The starting design was a 122-residue nanobody directed at a NarL/FixJ family DNA-binding response regulator from Actinoplanes, whose sequence here may represent a single domain.

Target: MPASGTSDRPRLTPREHAILELLAQGFTARAMARRLGVAPATVSKHLQNVYRKLGTSDRLVTVLTAQRLRILP

Starting nanobody: QVQLQESGGGLVQAGGSLRLSCAASGRDLSNYIIGWFRQAPGKEREFVAAVLWSEGFTYNADSVKGRFTISRDNAKNTVSLQMNSLKPEDTAVYYCAARNFQSRDSSYFQYWGQGTQVTVSS

Co-folded model of the target and the binder:
């Protein structure tokens, strides 16, 4: 088994992880902004970072990829 | 080419259950997401649930969480949608659809079945 498996997994910031969890629950970016107490533009920035770090481009693939990587249950 | 054929639709009383099945053929499914969409008269087609074929991970729309369960049967090359606690607002034509998991060029499902009618009476 490769000894470097943990180095291959993307590292999400705590805010990015929170955004990913809400994304998986079906929240819109506006609803996330309200839930997190930030501007919608801030949510959009975090979401772009999540997509980039996971190599994905939409909600469905992002959530499925995060599950495969064990970032989400 | 992926070919999809739905079955299991019908008429059911509110509160009842129904199980839809989608037979998939035409190529190896290991790189595909298979899912269900529905369209009620006069409404836009909406996402219901999907499964990543290779590993079985699933994602459900918020409107059906806790009531609908998607699963796949690798041996039979089928995807099923178990629908419990049905409500009249679940009445729709249900479509099986498939999309390549690794494609980044499109977020749209490329292959579609013909649909199966589900009618939930009050």
């Amino acid at each position: 088994m490769p000894a470097s498996g943990t180095s291959d997994r993307p590292r999400l910031t705590p805010r990015e992880h929170a955004i990913l969890e809400l994304l998986a629950q079906g929240f819109t970016a506006r609803a996330m902004a309200r839930r997190l107490g930030v501007a919608p533009a801030t949510v959009s920035k975090h979401l772009q970072n999540v997509y980039r770090k996971l190599g994905t481009s939409d909600r469905l693939v992002t959530v499925l990829t995060a599950q495969r990587l064990r970032i989400l249950p | 080419q992926v070919q999809l054929q739905e079955s299991g639709g019908g008429l059911v009383q509110a509160g009842g259950s129904l199980r839809l099945s989608c037979a998939a053929s035409g190529r190896d499914l290991s790189n595909y997401i298979i899912g269900w969409f529905r369209q009620a008269p006069g409404k836009e087609r909406e996402f219901v649930a999907a499964v990543l074929w290779s590993e079985g991970f699933t994602y459900n729309a918020d409107s059906v969480k806790g009531r609908f369960t998607i699963s796949r049967d690798n041996a039979k090359n089928t995807v099923s949608l178990q629908m419990n606690s049905l409500k009249p607002e679940d009445t729709a034509v249900y479509y099986c659809a498939a999309r390549n998991f690794q494609s980044r060029d499109s977020s749209y499902f490329q292959y579609w079945g013909q649909g199966t009618q589900v009618t939930v009476s009050s």

Residues are numbered sequentially along each chain, without an antibody numbering scheme. All structures and binding outcomes below are predictions, with no affinity measurement behind them.

The nanobody sat against a mostly helical surface. Its Phe47 (framework), Ala50 (CDR2) and Phe109 (CDR3) surrounded target Leu60, while Ile33 (CDR1) met target Leu64. In CDR2, Tyr59 covered target Ala24, Arg59, Leu60 and Val63, Phe57 lay against Gln67 and Arg68, and Glu55 against Arg68. In CDR3, Phe101 touched target Val61, Leu64 and Arg68, and Arg99 formed a salt bridge with target Asp58, which Ser107 also contacted. Framework Lys65 hydrogen-bonded to the backbone of target Ala24. This design was the first baseline, the best so far against which each mutant was compared.

### Mutant 1

E55W/N100D/S106N ranked lower than the baseline. Trp55 leaned on target Arg68 as the glutamate had, but without a complementary charge. In CDR3, position 100 remained out of contact, and Asn106 newly grazed target Ser57 and Asp58. Binder Leu52 gained contact with target Leu64. These small shifts did not explain the decline.

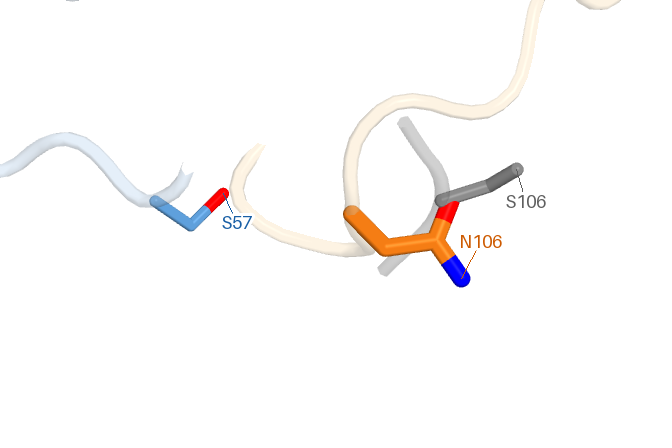
S106N beside target Ser57, with the old side chain gray, the new one orange and target residues blue. Each close-up shows one of several predicted models, with close polar atoms joined by dashes; the text counts only contacts that most of the models share.

### Mutant 2

N31D/E55D/Q102Y was predicted to bind much worse. No reliable complex emerged, so new contacts could not be read. Of the replaced residues, only Glu55 had steadily touched the target. Aspartate keeps the charge with a shorter reach toward target Arg68, a possible cost, though the replacements in CDR1 and CDR3 may also have mattered.

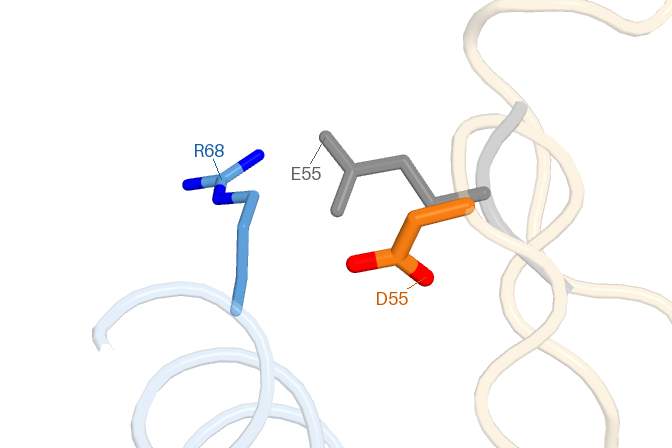
E55D near target Arg68, overlaid on the baseline pose.

### Mutant 3

The calculation strongly disfavored F57Q/F101Y, and gave it no dependable pose. Both phenylalanines had bordered target Arg68, with Phe57 also on Gln67 and Phe101 on Val61 and Leu64. Both replacements added polarity to these contacts, and their effects could not be separated.

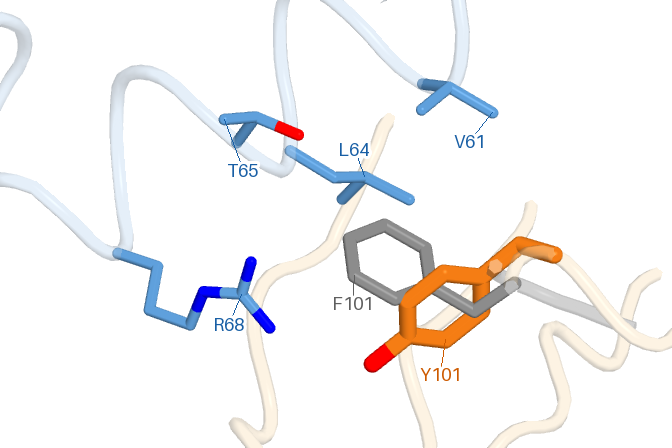
F101Y overlaid on the baseline pose, with target Val61, Leu64, Thr65 and Arg68.

### Mutant 4

Predicted affinity was higher for F101Y/D105S, which became the baseline. Tyr101 kept the ring contacts with target Val61 and Arg68 and added a hydrogen bond to Thr65. It left target Leu64, which binder Leu52 now met. Tyrosine plausibly suited this boundary between greasy and polar surface, although D105S, out of contact before and after, could have shared the credit.

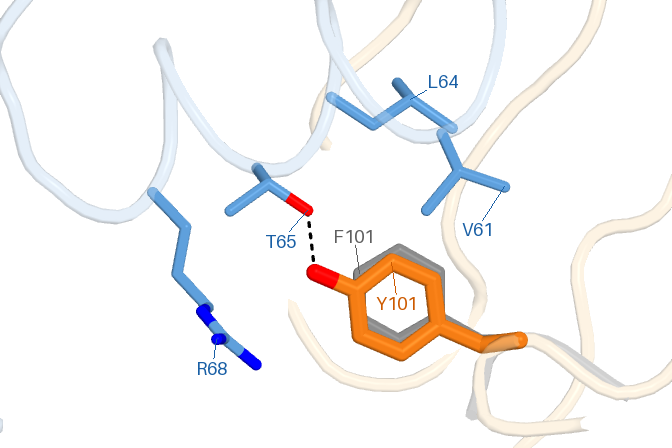
F101Y among target Val61, Leu64, Thr65 and Arg68.

### Mutant 5

E55W/F57Q/S106N ranked far lower, with no convincing placement on the target. Glu55 and Phe57 had lain against target Arg68, and Phe57 against Gln67 too, whereas Ser106 had no steady contact. Each replacement had already appeared in a lower-ranking mutant, but never alone, so none could be singled out.

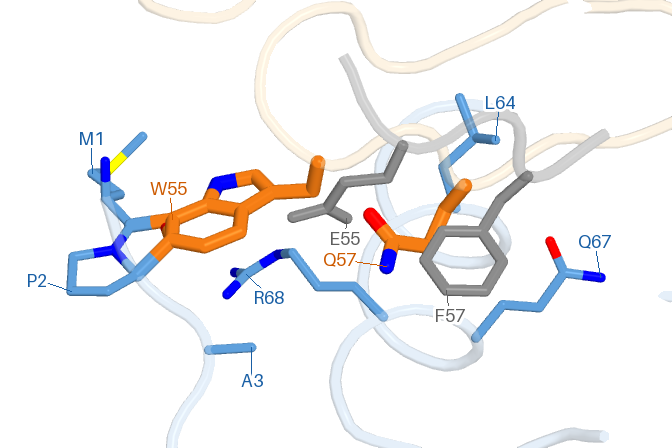
F57Q and E55W with target Leu64, Gln67, Arg68 and the N-terminal residues.

### Mutant 6

For I33V/A50G/T58S, predicted affinity was much lower. Val33 still reached target Leu64, but Gly50 only brushed Leu60, where alanine had packed. Ser58, like the threonine, skimmed target Leu64 and Gln67. Binder Leu52 picked up target Arg68 and Arg99 picked up Val61, while Tyr101 lost its hydrogen bond to Thr65. Each replacement removed one carbon, and together they may have loosened the fit around the target's leucines.

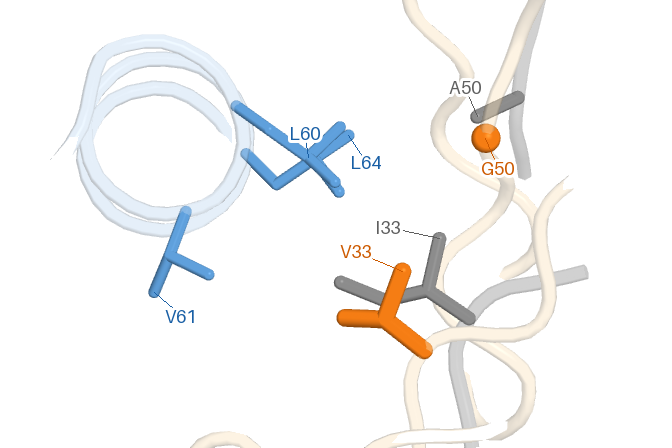
I33V and A50G facing target Leu60, Val61 and Leu64.

### Mutant 7

W53L/E55W/F57Q/Q102N was favored by the calculation and was carried forward. Trp55 and Gln57 kept their predecessors' contacts with target Arg68 and, for Gln57, Gln67. Tyr101 exchanged packing on Arg68 for a hydrogen bond to it, and binder Leu52 loosened from target Leu64. Positions 53 and 102 stayed out of contact.

An indole can lie along an arginine, and glutamine suits a polar edge. Yet the same pair had fared badly in mutant 5, so its effect apparently depended on adding W53L/Q102N, omitting S106N, or both.

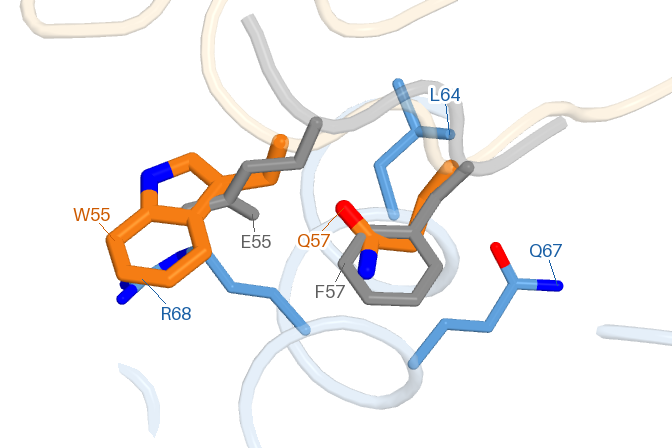
F57Q and E55W beside target Leu64, Gln67 and Arg68.

### Mutant 8

S54Q/N100D ranked about level with the baseline, which stayed in place. Neither position, in CDR2 and CDR3 respectively, steadily touched the target before or after. Binder Leu52 regained target Leu64 without any evident benefit.

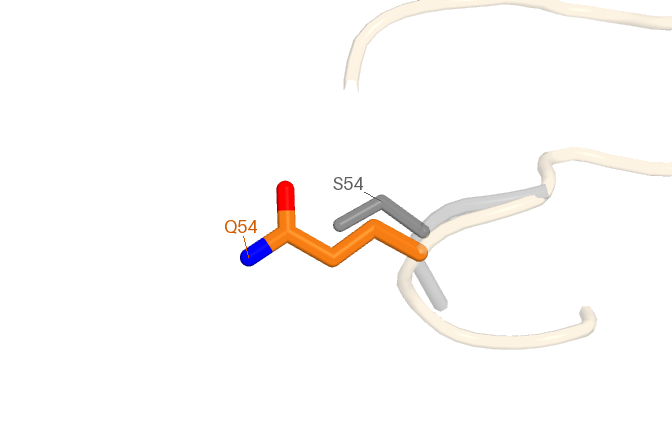
S54Q, with no target residue near enough to draw.

### Mutant 9

Y101T/S107N was predicted to bind far worse and yielded no trustworthy pose. Tyr101 had packed on target Val61 and hydrogen-bonded to Thr65 and Arg68. Threonine retains a hydroxyl but probably could not span that distance. The larger Asn107 replaced a serine that had just grazed target Asp58, and may have contributed.

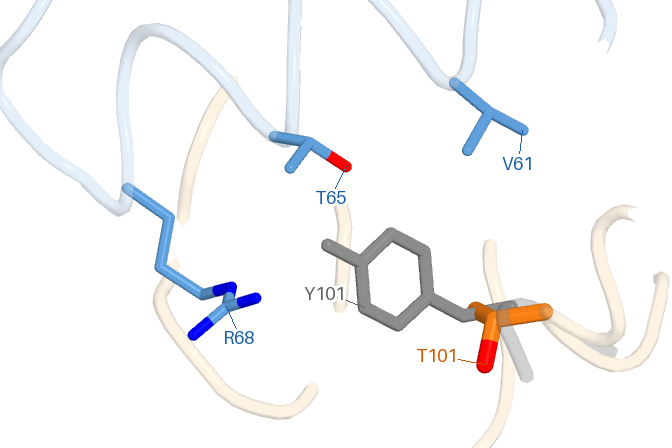
Y101T superimposed on the baseline pose, with target Val61, Thr65 and Arg68.

### Mutant 10

A50L/L52F fell far down the ranking, and its binding position was unresolved. Ala50 had sat against target Leu60, and Leu52 had lightly touched Leu64 and Arg68. Both CDR2 replacements were hydrophobic but bulkier, suggesting that there was little spare room here.

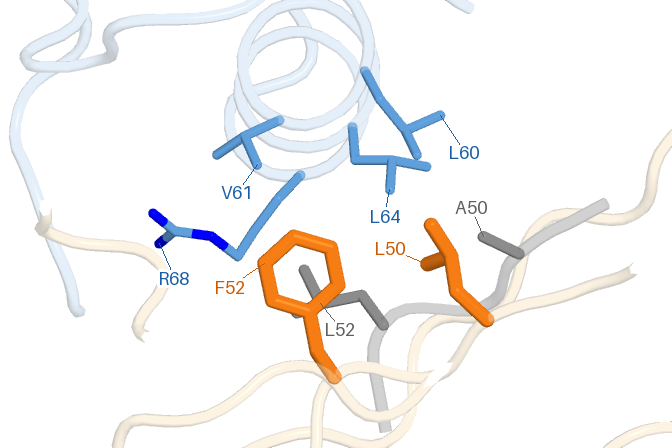
L52F and A50L with target Leu60, Val61, Leu64 and Arg68.

### Mutant 11

T58K/Y59V/Y101Q/F109L was heavily disfavored by the calculation. Without a reliable model, only the old contacts offered clues. Three aromatic rings were removed: Tyr59 from the patch around target Leu60, Phe109 from Leu60 itself, and Tyr101 from Val61 and its polar neighbors. That loss of surface seemed the likeliest cause. Thr58 had bonded to target Gln67 through its backbone, which lysine could in principle also do.

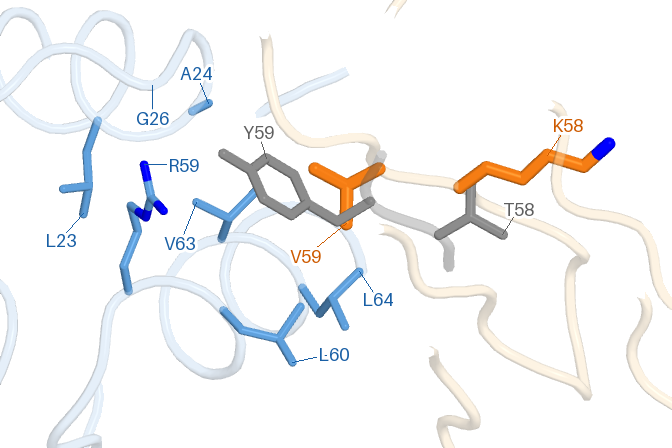
Y59V and T58K near target Ala24, Arg59, Leu60, Val63 and Leu64.

### Mutant 12

Predicted affinity was lower with W55Q/Q57Y/Y59L. Gln55 and Tyr57 preserved the contacts at their positions, but Leu59 held only target Arg59 and Leu60, giving up Ala24 and Val63. The hydrogen bonds from Thr58 to target Gln67 and from Tyr101 to Arg68 disappeared. New packing of Arg99 on target Val61 and Tyr101 on Thr65, plus a bond from Lys65 to the target Gln25 backbone, apparently did not compensate.

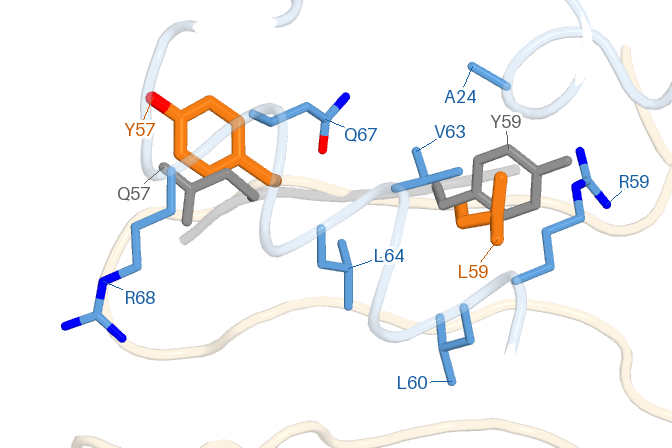
Y59L and Q57Y with target Ala24, Arg59, Leu60, Val63, Gln67 and Arg68.

### Mutant 13

A50G/Y101S/F109R ranked much lower and found no credible pose. Ala50 and Phe109 had both packed on target Leu60. Glycine withdrew a methyl group and arginine brought charge to that nonpolar spot, while serine lacked the reach of Tyr101 toward target Val61, Thr65 and Arg68. Any of these could have been costly.

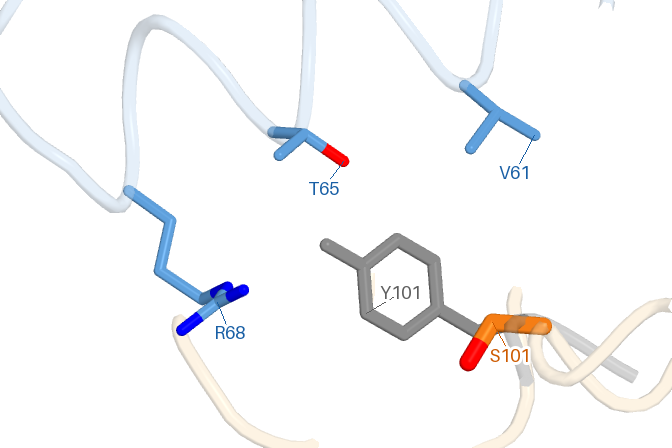
Y101S laid onto the baseline pose, with target Val61, Thr65 and Arg68.

### Mutant 14

S54Q/N100D/Y108R was predicted to bind better and became the baseline. None of the three positions made steady target contact before or after, and binder Leu52 again met target Leu64. Mutant 8 had carried the first two replacements and the same Leu52 contact without improving, so Y108R made the difference in this background. The contacts did not reveal why; an indirect effect on CDR3 was one possibility.

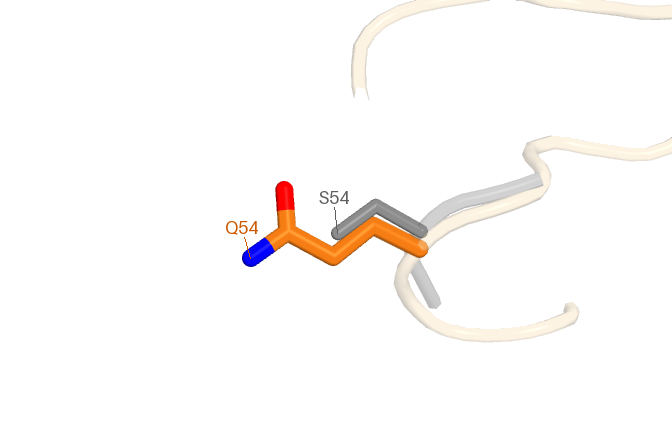
S54Q, shown without target residues because none lay close enough.

### Mutant 15

With L52Q/R99A/S107R, predicted affinity dropped sharply and no pose was well supported. Ala99 could not form the salt bridge to target Asp58, and an arginine replacing Ser107, which had also touched Asp58, apparently did not rescue it. Gln52 meanwhile put a polar group where leucine had met target Leu64.

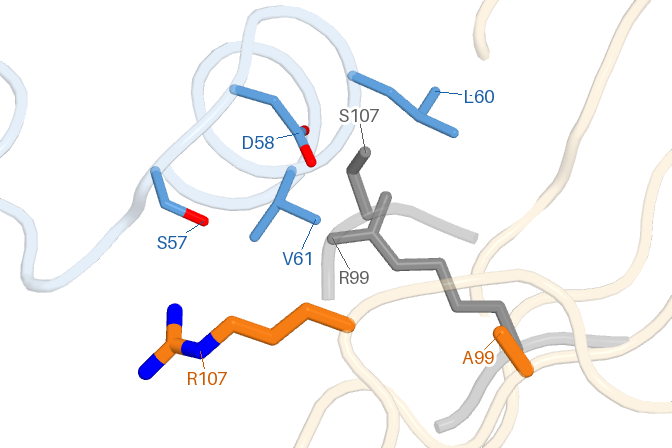
S107R and R99A on the baseline pose, with target Ser57, Asp58, Leu60 and Val61.

### Mutant 16

R99E/Y101F/S107H ranked far below the baseline, without a believable complex. Phe101 lacked the hydroxyl for bonding to target Thr65 and Arg68, although the starting design had docked with phenylalanine there. The stronger suspect was Glu99, which turned attraction to target Asp58 into likely repulsion. His107 also added bulk beside that aspartate.

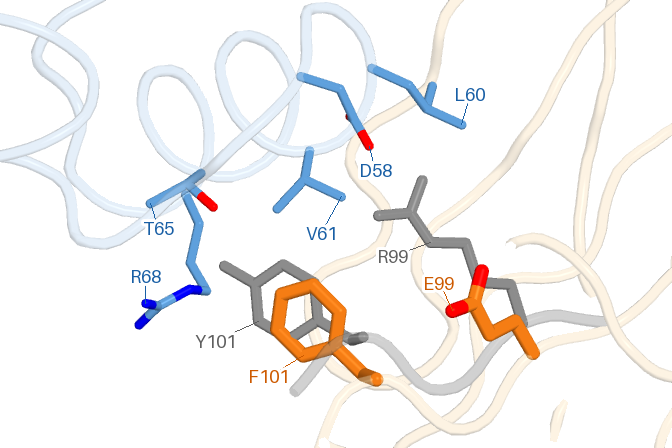
Y101F and R99E overlaid on the baseline pose, near target Asp58, Val61, Thr65 and Arg68.

### Mutant 17

The calculation strongly disfavored A50Y/W55K/T58Q and could not place it with confidence. Tyr50 probably crowded target Leu60, where alanine had fitted, and Lys55 put a positive charge where tryptophan had rested on target Arg68. The fate of the backbone bond from position 58 to target Gln67 was unknown.

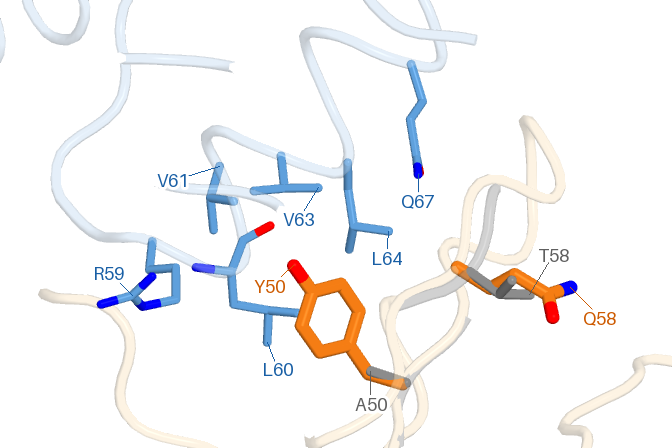
A50Y and T58Q on the baseline pose, with target Arg59, Leu60, Val63, Leu64 and Gln67.

### The resulting design

Mutant 14 was the best overall, carrying W53L/S54Q/E55W/F57Q/N100D/Y101/Q102N/D105S/Y108R, where the Tyr101 came from F101Y. It ranked far higher than the start, and its predicted interface was moderately confident.

Final nanobody: QVQLQESGGGLVQAGGSLRLSCAASGRDLSNYIIGWFRQAPGKEREFVAAVLLQWGQTYNADSVKGRFTISRDNAKNTVSLQMNSLKPEDTAVYYCAARDYNSRSSSRFQYWGQGTQVTVSS

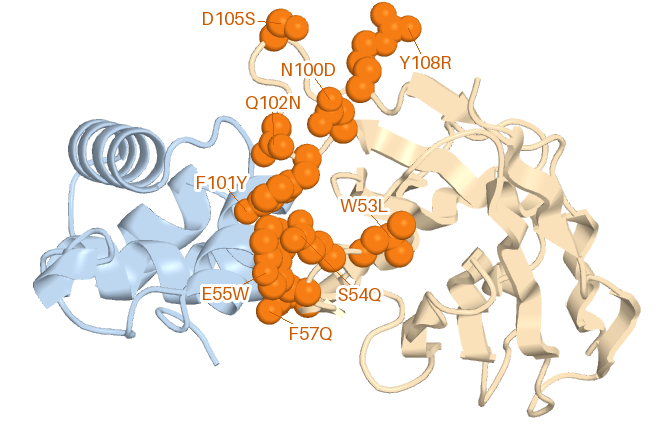
The final complex, with the target pale blue, the binder pale orange and side chains that differ from the start as orange spheres.

### What the predictions favored

The predictions favored a snug hydrophobic center: binder Phe47, Ala50 and Phe109 around target Leu60, Ile33 and Leu52 on Leu64, and the broad ring of Tyr59 reaching Ala24, Arg59, Leu60 and Val63. Around it, they favored positive Arg99 and small Ser107 at target Asp58, and Tyr101 packing on Val61 while hydrogen-bonding to Thr65 and Arg68. The edge at target Gln67 and Arg68 accepted Trp55 and Gln57, depending on context, supported by the Thr58 backbone. Arg108 helped without steady contact.

The changes to avoid were shrinking or enlarging Ala50, removing the rings at 59, 101 or 109, and neutralizing or reversing the charge at 99. Since these always came with other replacements, they were patterns across mutants rather than isolated effects.